Designing a minibinder against an SGNH hydrolase-type esterase domain

The binder covers a surface made mostly of loops on an SGNH hydrolase-type esterase domain-containing protein from Methylophaga aminisulfidivorans. It is a 76-residue helical minibinder, and the surface it meets mixes hydrophobic and charged side chains.

Target sequence: MSLIKTRQLKMTVLCVITVCLVACNNDKVDDKFSLSDDAVILALGDSLTYGTGAPKTESYPAILENLTGHQVINAGIPGEISQDGLQRLPKLLEEYQPTLVILCHGANDLIRRLDTKALEQNLSNMIDLIRQSGAEVLLVSVPELKFTLNNSPVYASVADKKSVRLEDDIIQIVESSLKSDLIHPNAQGYKLIAEEIADWIHYN

Starting binder sequence: MPDLTPAEIAHIRKFFARALQVNGGDQEAAIDMFLEELRDFHRDGGDPDVPFAQKFDPEDPADVAALRALLKRLAQ

Here is the predicted structure of the unmutated complex.
Amino acid sequence: MSLIKTRQLKMTVLCVITVCLVACNNDKVDDKFSLSDDAVILALGDSLTYGTGAPKTESYPAILENLTGHQVINAGIPGEISQDGLQRLPKLLEEYQPTLVILCHGANDLIRRLDTKALEQNLSNMIDLIRQSGAEVLLVSVPELKFTLNNSPVYASVADKKSVRLEDDIIQIVESSLKSDLIHPNAQGYKLIAEEIADWIHYN
Amino acid sequence: MPDLTPAEIAHIRKFFARALQVNGGDQEAAIDMFLEELRDFHRDGGDPDVPFAQKFDPEDPADVAALRALLKRLAQ
């Protein structure tokens, strides 16, 4: 059983009664990406991107490709730290020329307790390279391995400083029934992740 | 050994199982990771959502020994 985050429920009871019938749709900021029909999406990351714990065809990049109809390049390398992801990114941008990069990286930095300021800088540098190539970026939060399973504050900090769109909730809400082991999603968990990411993309 | 509720034992078990997995089943590495997180927890001022961690002082050798013994039992 997954928890579905109820969008704006706290505010809806009071504000929606007054505005719901006419102006509710006008109050939302459109955060979605508009992609051309031939757009390429690059999924950059580690084991969560690679699809560890599920068949390759049921990784989130493969499912995202099926959901959106856009080519999605799976550039996940299990065990990779953010510094190595940063180093290989220029070649990936050149080779695939993506219009959107899904940046889901840093889990191994956090697990290994590497310097979080270095992680912040590596993510920021990746975002800069992506934008310089002409692509857009969706940053995806990664949880810390702590007694409380919460996303690392690094991702919100980077998203604020770089003014990038942030998917902040999906990985921490993957329940144990949606995992293949104690930390990796199963195929159903990867489907949930792909569906939440697909919600950031306008269908054309 | 502090008195632990079933929910607290479940929380300890869940974190320790994850620590074992990311350390390739190495019990001592997983115990070290648990103790490092306990030290970080206390250094950061604690969290009311983690009541078990407030019951163990990471600088008290008796508490550390009790926690090590519990974690070894949970690994069996």

The site includes the target's loop residues L145 to L149 and K179 to H184, along with I111 and R113. Residues numbered above 100 always belong to the target, and all lower numbers to the binder. Every structure and outcome here is a computed prediction of the interface, not a measurement. Each step alters the best design so far, called the parent sequence, and is compared with it.

Q: The first step changes A to L at position 19, in the binder's first helix, and F to H at position 41, in its second. How does the design fare?

A: It ranks better. A19 has no steady contact with the target, whereas the longer L19 reaches L145. H41 rests against the target's F147, as F41 does, and binder V22 gains a contact with I183. Added hydrophobic contact is a plausible reason, but the two changes cannot be credited separately. Both enter the parent sequence.

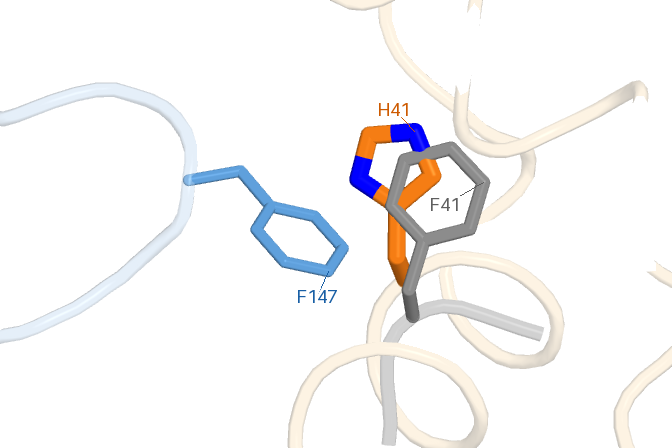
F to H at position 41 beside target F147, with the old side chain gray, the new one orange and target residues blue, as in all the close-ups. Here and below, any dashes link polar atoms that lie close in one sampled model; the text goes by what most predictions agree on, which may be fewer bonds.

Q: What follows from changing F to L at position 15, in the first helix?

A: Predicted affinity falls sharply. F15 lies against the target's L145, K146 and F147, but with L15 the binder cannot be placed on the target with confidence. Leucine is also hydrophobic, so the size and flat face of the ring probably matter. F15 stays.

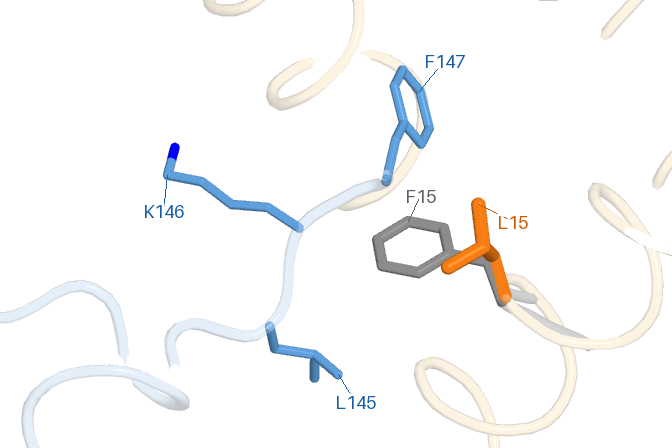
F to L at position 15, with the variant laid onto the parent's pose beside target L145, K146 and F147.

Q: In the same helix, what is the effect of H to Q at position 11?

A: It is predicted to be tolerated, ranking about level with the parent sequence. H11 forms a hydrogen bond with the backbone of target F147, while Q11 only grazes that residue. The bond therefore seems to contribute little. With nothing gained, H11 is kept.

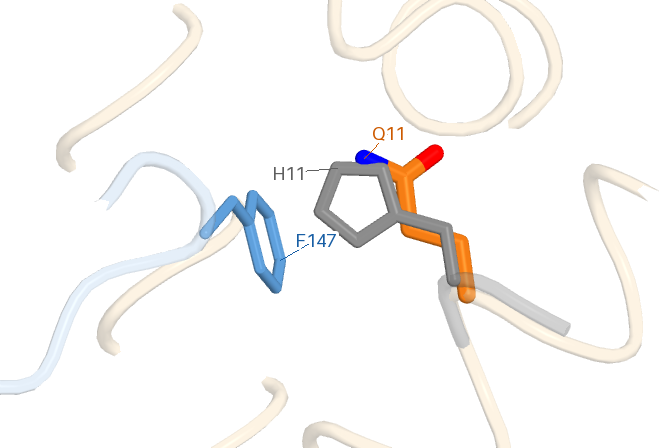
H to Q at position 11, shown with target F147.

Q: The next step pairs F to Y at position 34, in the second helix, with V to F at position 50, in the loop after it. What happens?

A: The design ranks far worse. Both positions still touch the target's F147, F50 also reaches T148, and binder H11 now leans on F147. These contacts do not explain the loss. An added hydroxyl or a bulkier loop residue may fit poorly around F147, but neither is tested alone. Both are discarded.

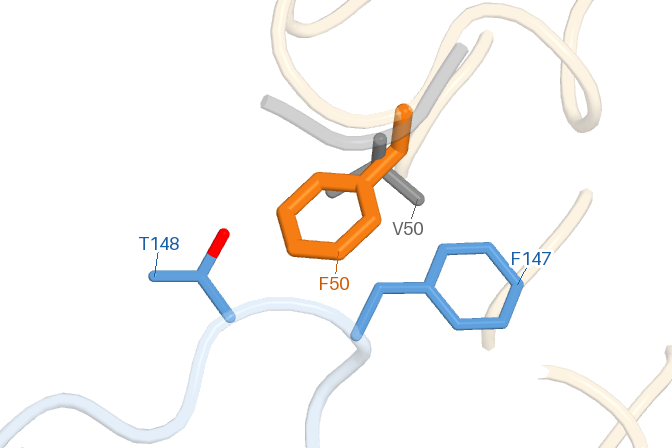
V to F at position 50, shown with target F147 and T148.

Q: How does F to Q at position 15 perform together with V to I at position 50?

A: The pair is predicted to be severely damaging. Q15 retains F147 but loses L145 and K146, while I50 touches F147 as valine does. Binder H11 loses its hydrogen bond, and R18 shifts from the target's K179 and L182 toward L145, K146 and the like-charged R113. The result fits a need for the ring at 15, though I50 may share the blame. The parent sequence stands.

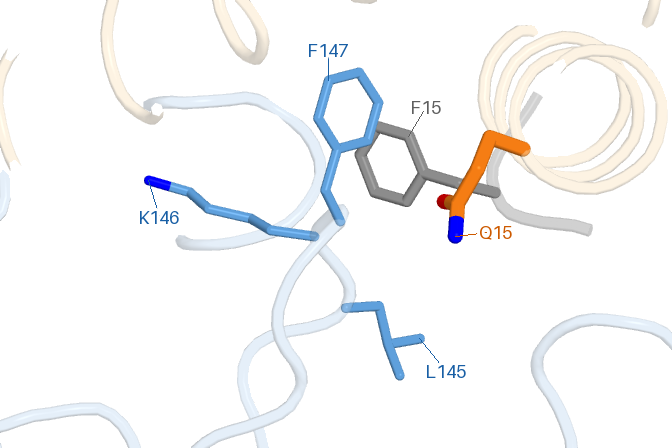
F to Q at position 15, shown with target L145, K146 and F147.

Q: What does R to L at position 18, in the first helix, do?

A: Predicted affinity rises. R18 lies among the target's L145, L182 and I183 and hydrogen-bonds to the L182 backbone, but its positive charge sits close to K179. L18 gives up that bond, keeps the hydrophobic neighbors and adds L149. Binder F15 also gains L149, while V22 loses L145. Leucine probably suits this oily patch and relieves the repulsion from K179. It is carried forward.

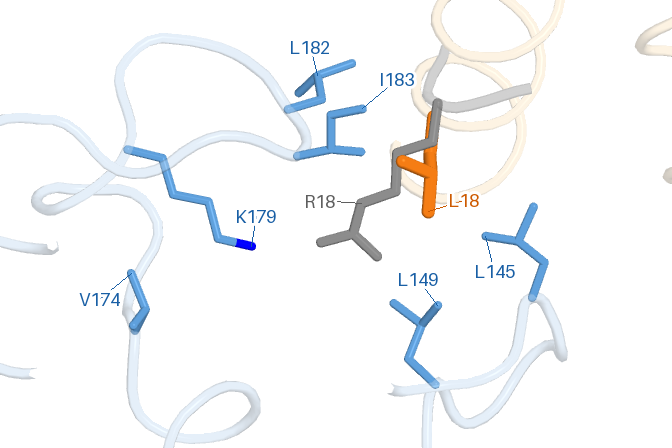
R to L at position 18, shown with target L145, L149, V174, K179, L182 and I183.

Q: What comes of K to Y at position 14, in the first helix, with Q to E at position 27, in the second?

A: The combination is predicted to be advantageous. K14 makes no lasting contact, whereas the Y14 ring settles against the target's L149 and L182. Position 27 has no steady target contact before or after, and binder D47 picks up T148. The ring's cover of the leucines is the likelier cause, though this step does not isolate it. Both changes join the parent sequence.

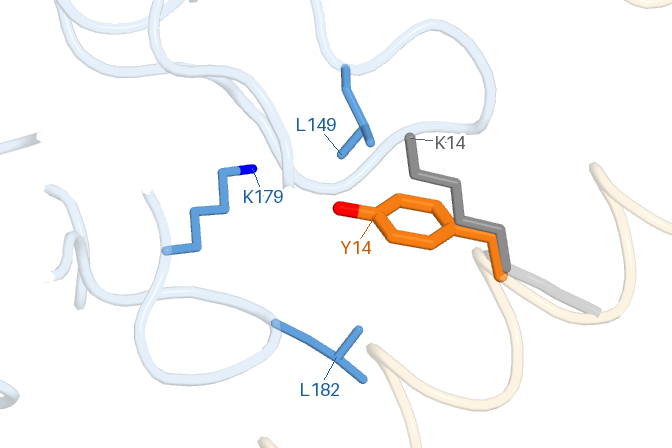
K to Y at position 14, shown with target L149, K179 and L182.

Q: How does the design respond to Y to R at position 14 and L to F at position 38, in the second helix?

A: It ranks worse. R14 loses the tyrosine's contacts with L149 and L182 and, like the earlier lysine, finds no steady partner. F38 meets the target's F147 as L38 does, but binder A53 loses touch with it. A charged side chain seems ill suited to covering the leucines, and the larger F38 may also disturb the fit. Neither is kept.

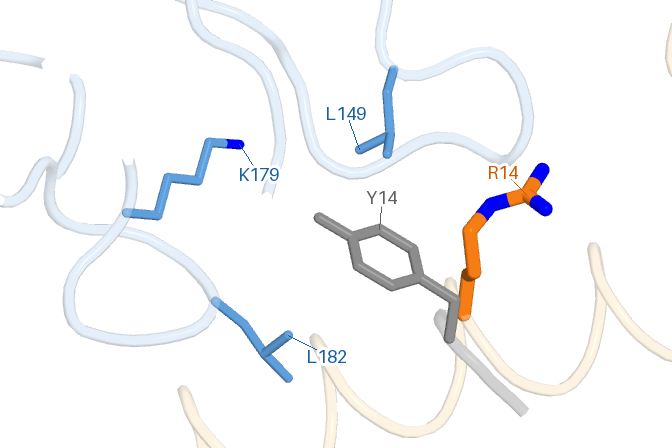
Y to R at position 14, shown with target L149, K179 and L182.

Q: What is the result of V to F at position 22, in the first helix, with V to E at position 50?

A: Predicted affinity falls steeply. F22 adds the target's L145 to the valine's contacts with I111 and I183, and E50 touches T148 as well as F147. Binder Y14 and A17 make new contacts with L182, but Q21 loses its hydrogen bonds to D181 and the L182 backbone. The bulkier F22 may displace its neighbor Q21, and a charge at 50 may sit badly beside F147. Both valines remain.

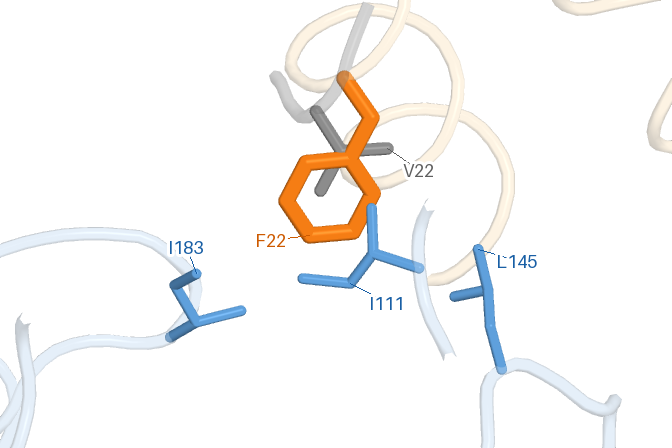
V to F at position 22, shown with target I111, L145 and I183.

Q: Where does Y to W at position 14, with F to Y at position 52 in the third helix, leave the design?

A: It ranks worse than the parent sequence. W14 keeps the target's L149 but not L182, and Y52 only brushes F147, where F52 makes firm contact. Binder Q21 loses I183 and D47 loses T148, although H11 and V22 gain contact with F147 and L145, respectively. Either enlarged side chain could be the poorer fit, and both are dropped.

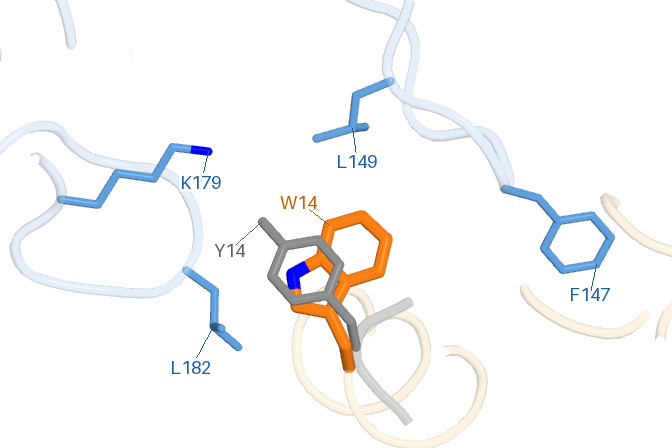
Y to W at position 14, shown with target F147, L149, K179 and L182.

Q: What about L to V at position 18 together with E to S at position 37, in the second helix?

A: This step is predicted to be damaging. The shorter V18 loses L149 and scarcely reaches L145, L182 and I183. S37 still touches the target's F147, but lacks the glutamate's salt bridge to K146 and hydrogen bond to the F147 backbone. Binder D44 pairs with K146 instead, while Y14 loses L149 and D47 loses T148. Both replacements appear too short for their roles, and the parent sequence is retained.

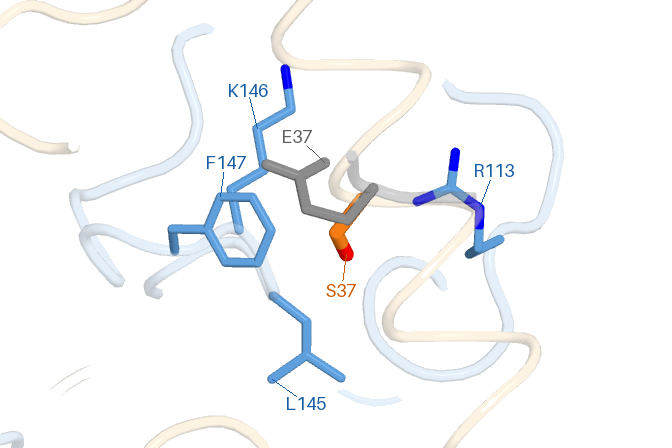
E to S at position 37, shown with target R113, L145, K146 and F147.

Q: How do Q to E at position 21, in the first helix, and E to Y at position 37 fare?

A: The design ranks much worse. Q21 hydrogen-bonds to the target's D181 and the L182 backbone and lies against I183, whereas E21 holds no steady contact. Glutamate lacks the amide's hydrogen bond donor and is probably repelled by D181. Y37 bonds to the backbone of L110 and I111 and touches R113, K146 and F147, but forfeits the salt bridge and the F147 backbone bond. Binder L18 and V22 also lose hydrophobic contacts. Either change could drive the loss, and neither is adopted.

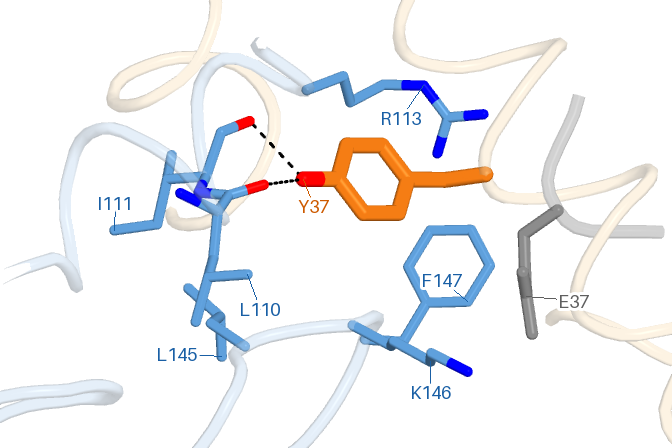
E to Y at position 37, shown with target L110, I111, R113, L145, K146 and F147.

Q: Within the second helix, what follows from F to K at position 34 and E to Y at position 36?

A: Predicted affinity falls by a large margin. In the parent sequence, F34 sits against the target's F147 and E36 only skims R113. The variant yields no reliable bound arrangement, so its contacts cannot be read. Putting a charge in place of a ring beside F147 is the more likely cause, but that is an inference. Both changes are set aside.

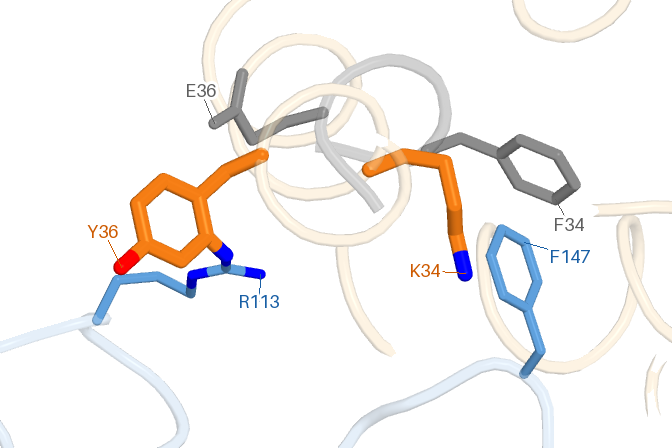
E to Y at position 36 and F to K at position 34, shown with target R113 and F147.

Q: What is the effect of Y to F at position 14 with L to M at position 38?

A: The pair is predicted to be tolerated, with the ranking essentially unchanged. F14 covers the target's L149 and L182 as tyrosine does, and M38 maintains the contact with F147. This suggests that position 14 needs the ring more than the hydroxyl, and that 38 accepts a flexible hydrophobic side chain. The parent sequence stays as it is.

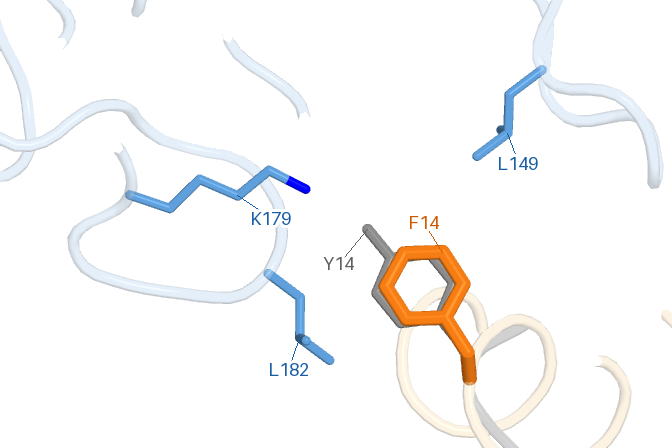
Y to F at position 14, shown with target L149, K179 and L182.

Q: What happens with E to Q at position 36 and V to K at position 50?

A: The design ranks worse. Q36 makes fuller contact with the target's R113 than E36 does, K50 still touches F147, and binder Y14 loses L149. The contacts offer no clear explanation. Removing a negative charge near R113 or adding a positive one beside F147 could each be costly. Neither change is carried forward.

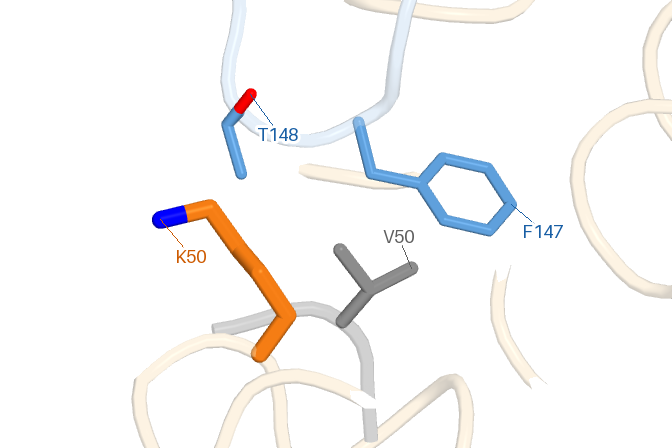
V to K at position 50, shown with target F147 and T148.

The best design overall carries K to Y at position 14, R to L at 18, A to L at 19, Q to E at 27 and F to H at 41. It ranks far better than the starting binder, and its interface is predicted with confidence.

Final binder sequence: MPDLTPAEIAHIRYFFALLLQVNGGDEEAAIDMFLEELRDHHRDGGDPDVPFAQKFDPEDPADVAALRALLKRLAQ

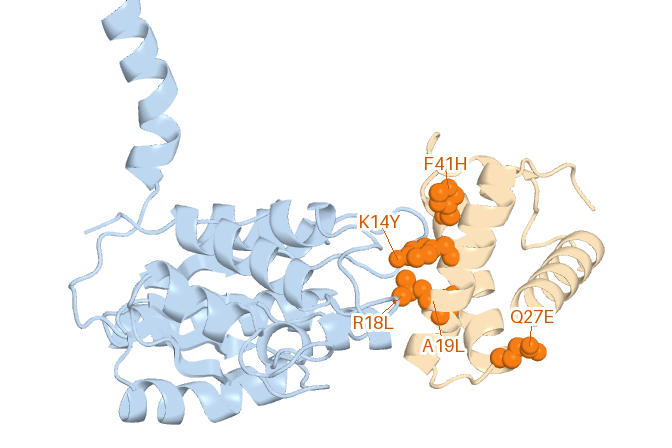
The whole final complex, with the target pale blue, the binder pale orange and the side chains that differ from the start as orange spheres.

The predictions favor a binder that surrounds the target's F147 with close-fitting, largely hydrophobic side chains. F15 has the clearest support, and F34, L38, V50, F52 and A53 line the same site along with H41. Methionine appears acceptable at 38, as does glutamine at 11. Every replacement at 34, 50 or 52 ranks worse, though always alongside another change.

Over the target's L145, L149, L182 and I183, the predictions favor tyrosine or phenylalanine at binder position 14 and leucine at 18 and 19, with a compact valine at 22 reaching I111 and I183. The favored polar partners are binder Q21 for D181 and the L182 backbone, and E37 for K146 and the F147 backbone; D40 pairs with R113 but is untested. They argue against positive charge at 14 or 18 near K179, negative charge facing D181, loss of the ring at 15, and added bulk or charge in the snug positions around F147.